# Designing a minibinder for a TonB C-terminal domain

A phenylalanine on one of the target's helices sits at the heart of this site, touched by a loop and a strand of the 84-residue starting binder. The target is a TonB C-terminal domain-containing protein from Hyphomicrobiales. All structures here, and every verdict on binding, come from computation rather than measurement.

Target sequence: MPTEGGDELLSYKEIVFGLLERAKQYPQSARERGAHGSAVVSFTLNDAGDLTNVSLLQSSGETDLDIESLALVSRAAPFPRPPLGAQRSFAAEITFGLERND

Starting binder: MNEEEEEEELEKMKKFIEIMQKKMDKGELTPEEMLIFIETLEVMGKIEGFREYVKKLRKKLREYYYEKFMPASRDDDEYRITLQ

Folding the sequences together gives this model.
């Protein structure tokens, strides 16, 4: 029976996630319109951590939100070199238009 | 790898860890350095007697990650990322 603490080790995926979080920028045009929606972006990293494929799998329904979703991934680069066996293909769901307290 | 080489490798890991801890305390650890730190801790954690030491360092590194990448002062709920 395992006795070690479970999943406290940071993973490559979590570092990728953190880089995406750090790169977030809400589009001003979408904020002013109160636009909302969810986009899904697929991206792949090569052995050096370079982006080799970035594509929009699902549109949010708003052009500026879709553009931001793609730009977010590009802006998060460069990513560190993935360790052997690390996940290298990702799908990011980006959900816009959550609560604003005005 | 012979005993002398094993001791040299352990000492290199310890010195690397000390450097990374200092950078972490100053808020200067990069994503690349975090990844190497993680990998070093995984290797060291397999050595008898280092499991609890490594566990404490993993916790500190996760706290650093949250502090650097998940700041509490951001406009909450602007948009949310789910990574798969």
């Amino acid at each position: 029976m395992p006795t070690e603490g479970g999943d406290e080790l940071l993973s490559y995926k979590e570092i990728v996630f953190g880089l995406l979080e750090r790169a977030k920028q809400y589009p001003q045009s979408a904020r002013e319109r109160g636009a909302h929606g969810s986009a899904v972006v697929s991206f792949t990293l090569n052995d050096a951590g370079d982006l080799t494929n970035v594509s929009l799998l699902q549109s949010s329904g708003e052009t500026d939100l879709d553009i931001e979703s793609l730009a977010l991934v590009s802006r998060a680069a460069p990513f560190p070199r993935p360790p052997l066996g690390a996940q290298r293909s990702f799908a990011a769901e980006i959900t816009f238009g959550l609560e604003r307290n005005d | 790898m012979n005993e002398e080489e094993e001791e040299e490798e352990l000492e290199k890991m310890k010195k690397f860890i000390e450097i990374m801890q200092k950078k972490m305390d100053k808020g200067e650890l990069t994503p690349e350095e975090m990844l190497i730190f993680i990998e070093t801790l995984e290797v060291m954690g397999k050595i008898e007697g280092f499991r609890e030491y490594v566990k404490k360092l993993r916790k500190k590194l996760r706290e650093y990650y949250y502090e650097k990448f998940m700041p509490a002062s951001r406009d909450d709920d602007e948009y949310r990322i789910t990574l798969q």

Mutations are always in the binder, and each variant is built on and compared with the best design so far.

## Variant 1

Q: What does p.Arg74Glu/p.Arg80Asn/p.Gln84Phe do? Loop residue Arg74 has no lasting contact, while strand residues Arg80 and Gln84 hydrogen-bond through their backbones to target Thr95 and to Gln87 and Ala91, respectively.

A: Predicted affinity is essentially unchanged, so the starting design stays. The backbone bonds survive, probably because they need no particular side chain, and Phe84 also rests against target Ala91.

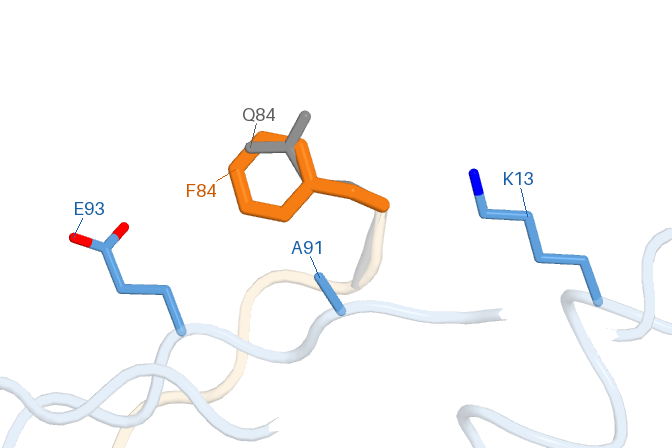
p.Gln84Phe beside target Lys13, Ala91 and Glu93, with the old side chain gray, the new one orange and target residues blue. Each close-up shows one of several predicted models, with close polar atoms joined by dashes; a bond that most other predictions lack is treated as absent in the text.

## Variant 2

Q: Helical residues Ile38 and Phe69 touch target Leu9/Leu10 and Gly18/Leu19/Arg22, respectively. Loop residue Glu78 meets target Tyr26 and forms a salt bridge with Arg31. How does p.Ile38Val/p.Phe69Leu/p.Glu78Arg fare?

A: Predicted binding holds level, and nothing is kept. Val38 retains both leucines, while Leu69 loses target Leu19. Arg78 brings like charge near target Arg31, but its contact with Tyr26 and a backbone bond to Gly97 may compensate.

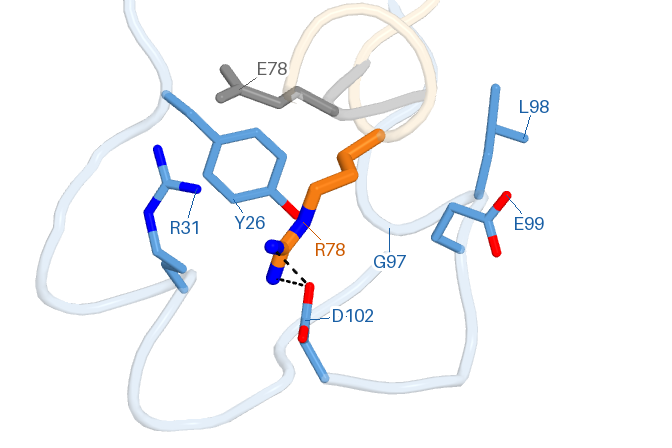
p.Glu78Arg with target Tyr26, Arg31, Gly97 and Asp102.

## Variant 3

Q: What about p.Ile38Gln/p.Glu78Ile, again replacing the residues beside target Leu9/Leu10 and Tyr26/Arg31?

A: This is a predicted loss and is dropped. Polar Gln38 loses target Leu10, and Ile78 only grazes Tyr26, with no salt bridge. Either change could outweigh the contacts gained elsewhere.

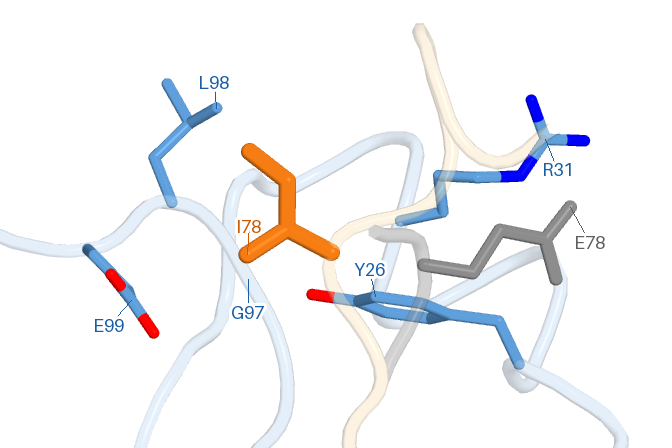
p.Glu78Ile near target Tyr26, Arg31 and Gly97.

## Variant 4

Q: Helical Glu32 touches target Pro80, Phe69 covers target Gly18, Leu19 and Arg22, and Arg80 pairs with target Thr95. What follows from p.Glu32Gln/p.Phe69Met/p.Arg80Lys?

A: Predicted affinity hardly moves, so the starting design remains. Gln32 adds a hydrogen bond to the backbone of target Arg81, Met69 loses Arg22, and Lys80 keeps the pairing. The changes may cancel.

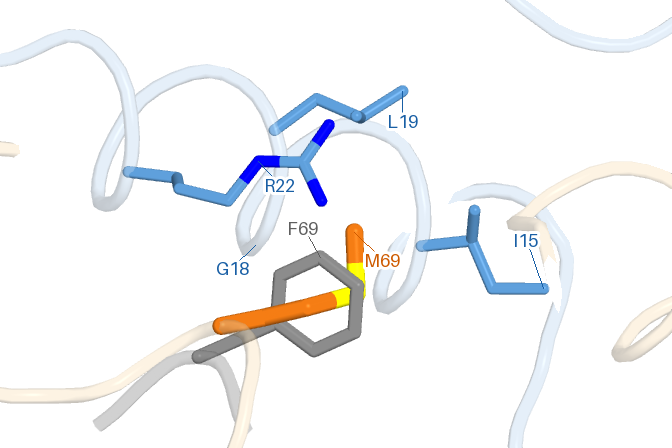
p.Phe69Met against target Gly18, Leu19 and Arg22.

## Variant 5

Q: What happens with p.Asp77Ser/p.Arg80Met/p.Leu83Val? Loop residue Asp77 touches target Leu98, Arg80 pairs with Thr95, and strand residue Leu83 fills a target pocket including Val16, Phe17, Leu20, Phe43, Phe90 and Ala92.

A: Predicted affinity is lower, and the variant is set aside. Ser77 shifts to target Glu99, and Met80 keeps its pairing and picks up Leu98. The likeliest cause is the shorter Val83, which no longer reaches target Val16, Leu20, Phe43 or Ala92.

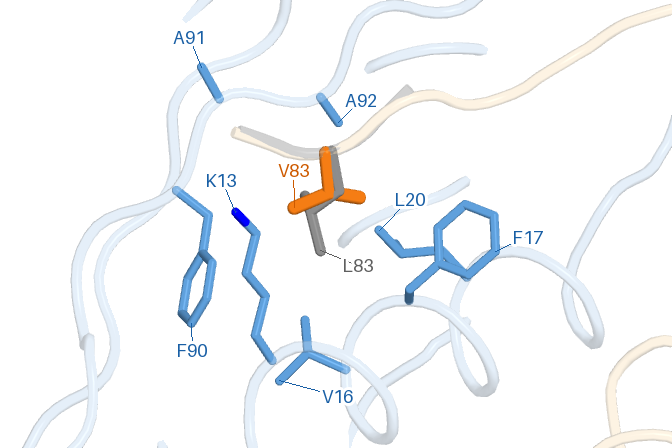
p.Leu83Val among target Val16, Phe17, Leu20 and Phe90.

## Variant 6

Q: In the binder's helices, Pro31 touches target Leu19 and Arg51 has no stable partner. Arg62 hydrogen-bonds to the target backbone at Glu8 and Leu9 and forms a salt bridge with Glu14. How does p.Pro31Val/p.Arg51Tyr/p.Arg62Tyr compare?

A: A large predicted loss rules it out. The binder cannot be placed reliably, so its contacts are unknown. Tyrosine cannot supply Arg62's charge, though replacing the rigid proline may also matter.

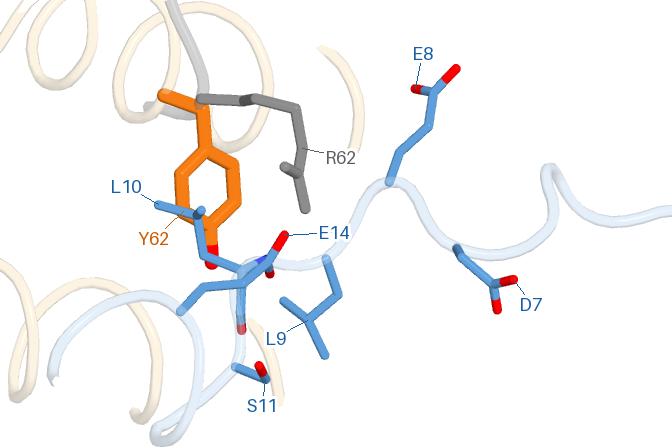
p.Arg62Tyr overlaid on the earlier design, near target Glu8, Leu9 and Glu14.

## Variant 7

Q: Helical Leu35 touches target Tyr12, Ile15 and Pro80, while strand residue Ile81 nestles among target Phe17, Leu20, Glu21, Lys24 and Leu72. What does p.Leu35Tyr/p.Ile81Asn bring?

A: Predicted affinity is much lower, and the pair is discarded. The binder docks differently, with Tyr35 hydrogen-bonded to target Gln25 and Asn81 beside Lys13. Extra bulk at 35 or a polar group in the greasy pocket at 81 could spoil the original fit.

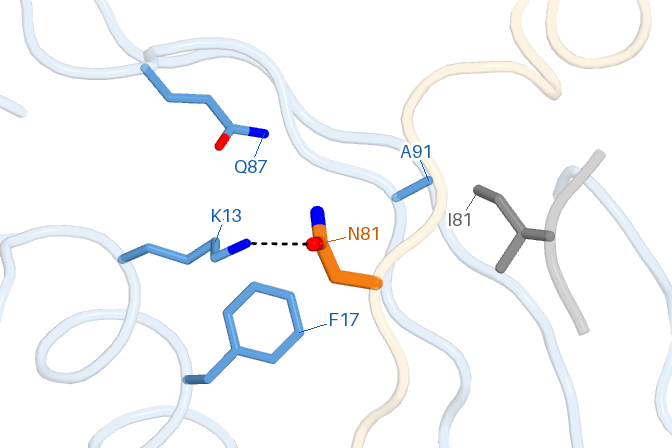
p.Ile81Asn with the two designs overlaid, showing target Lys13, Phe17, Gln87 and Ala91.

## Variant 8

Q: Helical Leu61 just brushes target Leu10, and Arg74 has no regular partner. What is the effect of p.Leu61Phe/p.Arg74Leu?

A: The predicted loss is large, so neither mutation is kept. Phe61 settles against target Leu10, Leu74 stays free, and binder Ile38 gains target Ile15. These contacts do not explain the result.

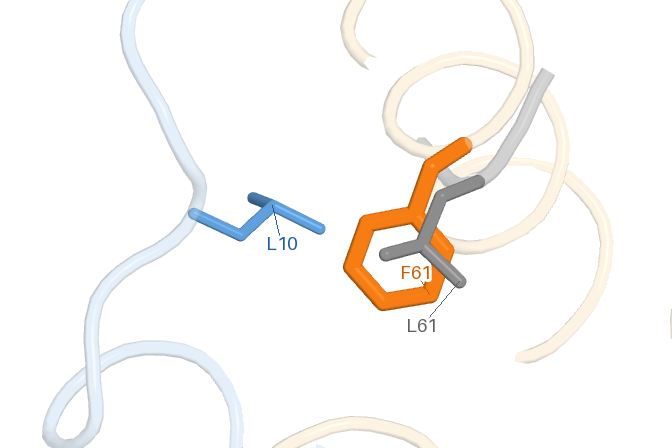
p.Leu61Phe next to target Leu10.

## Variant 9

Q: Loop residue Met70 touches target Phe17 and Glu21, and Ile81 fills the pocket by Leu20. Strand residue Tyr79 lies among target Lys24, Tyr26, Ile94 and Phe96 and hydrogen-bonds to Glu68. Where does p.Met70Leu/p.Tyr79Asn/p.Ile81Ser lead?

A: It leads to a large predicted loss and goes no further. Leu70 only skims target Glu21. Asn79 and Ser81 form new hydrogen bonds, but their nonpolar contacts vanish, as does binder Arg80's pairing with target Thr95. Polar bonds seem a poor substitute for filling these pockets.

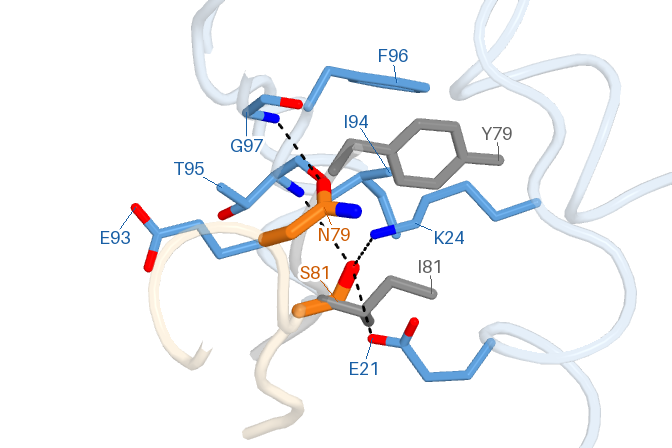
p.Tyr79Asn/p.Ile81Ser near target Glu21, Lys24, Thr95 and Gly97.

## Variant 10

Q: What comes of p.Leu35Val/p.Phe69Tyr/p.Asp76Asn? Leu35 meets target Tyr12, Ile15 and Pro80, Phe69 meets Gly18, Leu19 and Arg22, and loop residue Asp76 has no lasting contact.

A: Predicted affinity is higher, making this the best design so far. Val35 trades target Ile15 for Pro83, which binder Glu39 now touches too. Tyr69 keeps target Gly18 and Arg22, and Asn76 stays free. The smaller valine may let its helix settle closer, though no mutation is isolated.

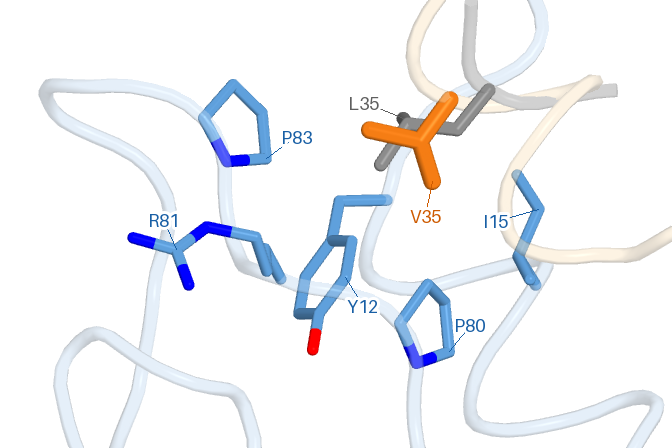
p.Leu35Val beside target Tyr12, Ile15, Pro80 and Pro83.

## Variant 11

Q: Binder Pro31 now touches target Leu19 and Pro80, and Ile81 still sits by target Phe17, Leu20 and Leu72. How does p.Pro31Lys/p.Ile81Val do?

A: Predicted affinity falls sharply, and variant 10 stays. No trustworthy complex emerges. Lysine may suit the nonpolar patch poorly, or valine may underfill the pocket.

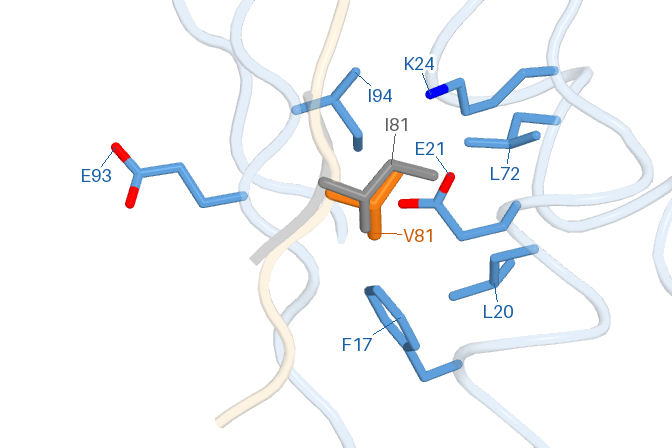
p.Ile81Val with target Phe17, Leu20, Lys24 and Leu72.

## Variant 12

Q: Helical Arg58 touches target Leu9, its neighbor Lys59 has no stable contact, and Tyr79 lies between target Tyr26 and Phe96. What does p.Arg58Tyr/p.Lys59Arg/p.Tyr79Glu change?

A: Predicted affinity is about the same, so variant 10 remains. The binder adopts another arrangement, however: Tyr58 meets target Thr63, and Glu79 forms a salt bridge with Lys13 and backbone bonds with Ser89 and Ala91. The tie therefore does not show that glutamate suits the tyrosine's pocket.

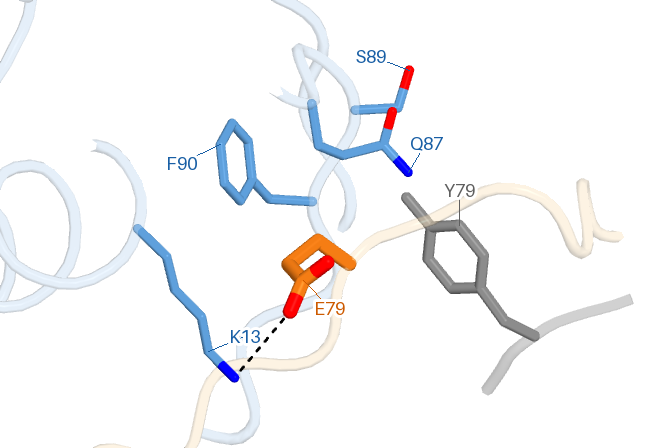
p.Tyr79Glu with the two designs overlaid, showing target Lys13, Gln87, Ser89 and Phe90.

## Variant 13

Q: Binder Glu32 touches target Pro80, while Glu78 engages target Tyr26, Arg31 and the backbone of Gly97. What results from p.Glu32Gln/p.Glu78Arg?

A: The pair gives a predicted gain and is carried forward. Gln32 hydrogen-bonds to the backbone of target Arg81, and binder Met34 gains target Ile15. Arg78 keeps Tyr26 and Gly97 despite the like charge of Arg31. The new bond may help, but both mutations appeared in earlier ties, so context probably matters.

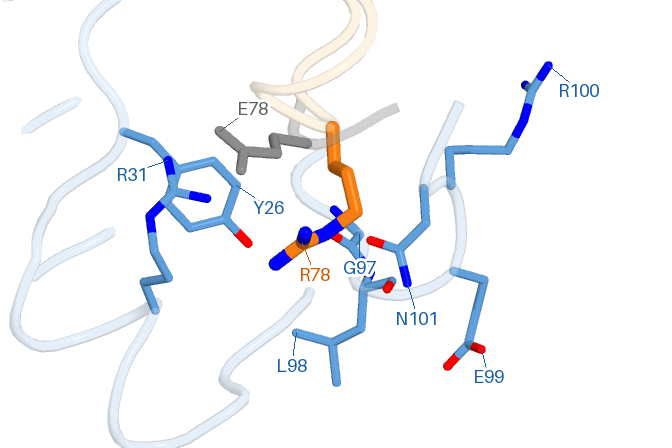
p.Glu78Arg beside target Tyr26, Arg31 and Gly97.

## Variant 14

Q: What does p.Ile38Ala/p.Glu42Lys/p.Met70Ile do? Ile38 touches target Leu10, Glu42 on the same helix has no regular partner, and Met70 meets target Phe17 and Glu21.

A: Predicted affinity rises, and this becomes the best design so far. Ala38 makes only glancing contact, but Lys42 reaches target Leu9 and binder Val35 gains target Ile15. Ile70 keeps Phe17 alone. Trimming position 38 may give its neighbors room, although the credit cannot be divided.

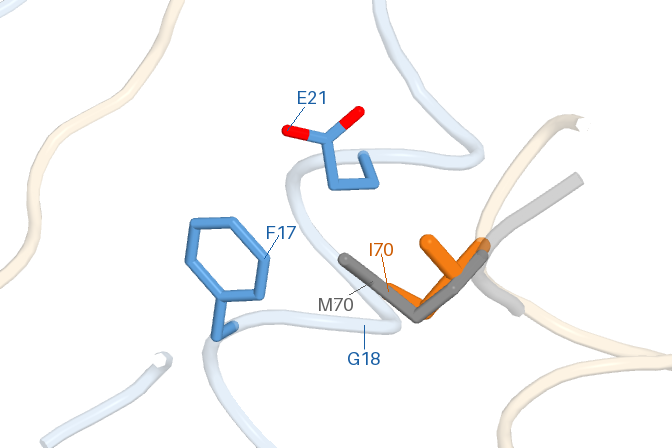
p.Met70Ile near target Phe17, Gly18 and Glu21.

## Variant 15

Q: Pro31 touches target Leu19 and Pro80, Arg58 touches Leu9, and Tyr79 occupies the pocket by Tyr26 and Phe96. How does p.Pro31Trp/p.Arg58Leu/p.Tyr79Gln fare?

A: The result is a large predicted loss, leaving variant 14 in place. The binder's position is too uncertain to read contacts. Every variant replacing Pro31 has behaved this way, which implicates the proline, but losing Tyr79's ring could contribute.

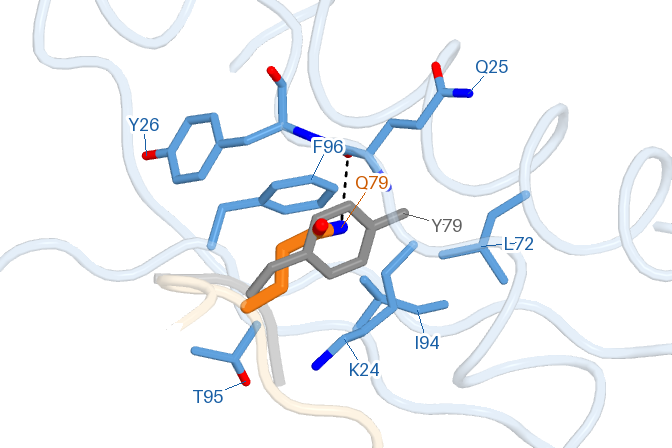
p.Tyr79Gln with target Lys24, Tyr26, Ile94 and Phe96.

## Variant 16

Q: In the binder's helices, Ala38 grazes target Leu9 and Leu10, Glu39 touches target Pro83, and Lys55 has no lasting contact. What follows from p.Ala38Tyr/p.Glu39Leu/p.Lys55Glu?

A: Predicted affinity is lower, so it is not adopted. Tyr38 reaches target Ser11, Tyr12 and Ile15, and Leu39 keeps Pro83. However, binder Lys42 loses target Leu9 and binder Arg80 loses target Leu98. The bulky ring may nudge the binder out of place.

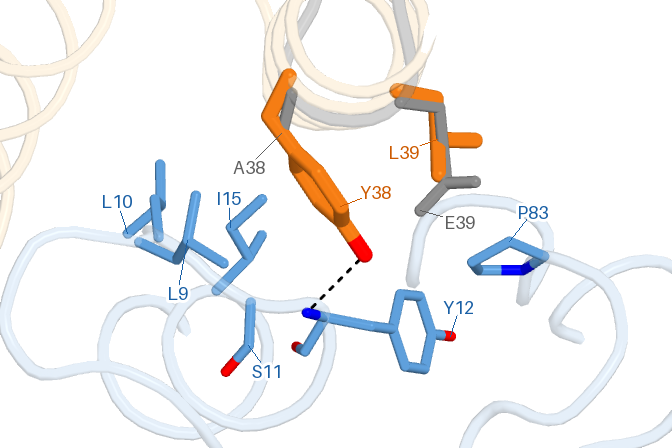
p.Ala38Tyr/p.Glu39Leu near target Leu9, Tyr12, Ile15 and Pro83.

## What the target wants

Variant 14 is the best overall, combining the mutations of variants 10, 13 and 14. It shows a large predicted gain over the start and a confidently modelled interface, in which binder Arg78 forms a salt bridge with target Asp102.

Final binder: MNEEEEEEELEKMKKFIEIMQKKMDKGELTPQEMVIFAETLKVMGKIEGFREYVKKLRKKLREYYYEKYIPASRDNDRYRITLQ

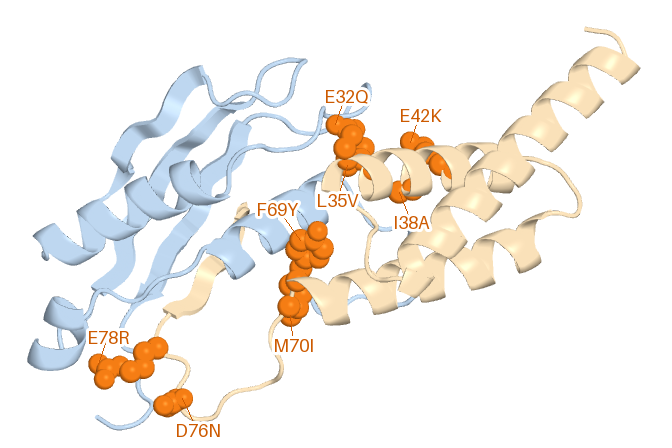
The final complex, with the target pale blue, the binder pale orange and side chains that differ from the start as orange spheres.

The predictions favor a binder strand whose backbone pairs with target Ala91, Glu93 and Thr95. Along it, they favor aromatic Tyr79 near target Tyr26 and Glu68, with nonpolar Ile81 and Leu83 filling the pockets around target Phe17 and Leu20. Positions 80 and 84 appear more tolerant.

In the binder's helices, they favor Pro31 against target Leu19, Gln32 bonding to the target backbone, compact side chains at 35 and 38, and Lys42 by target Leu9. Positive Arg62 complements target Glu14, and Tyr65 and Tyr69 cover target Gly18.

Since mutations always came in groups, each preference is an inference. The predictions argue against replacing Pro31, adding bulk at 35 or 38, shortening 81 or 83, and trading the strand's nonpolar contacts for small polar side chains.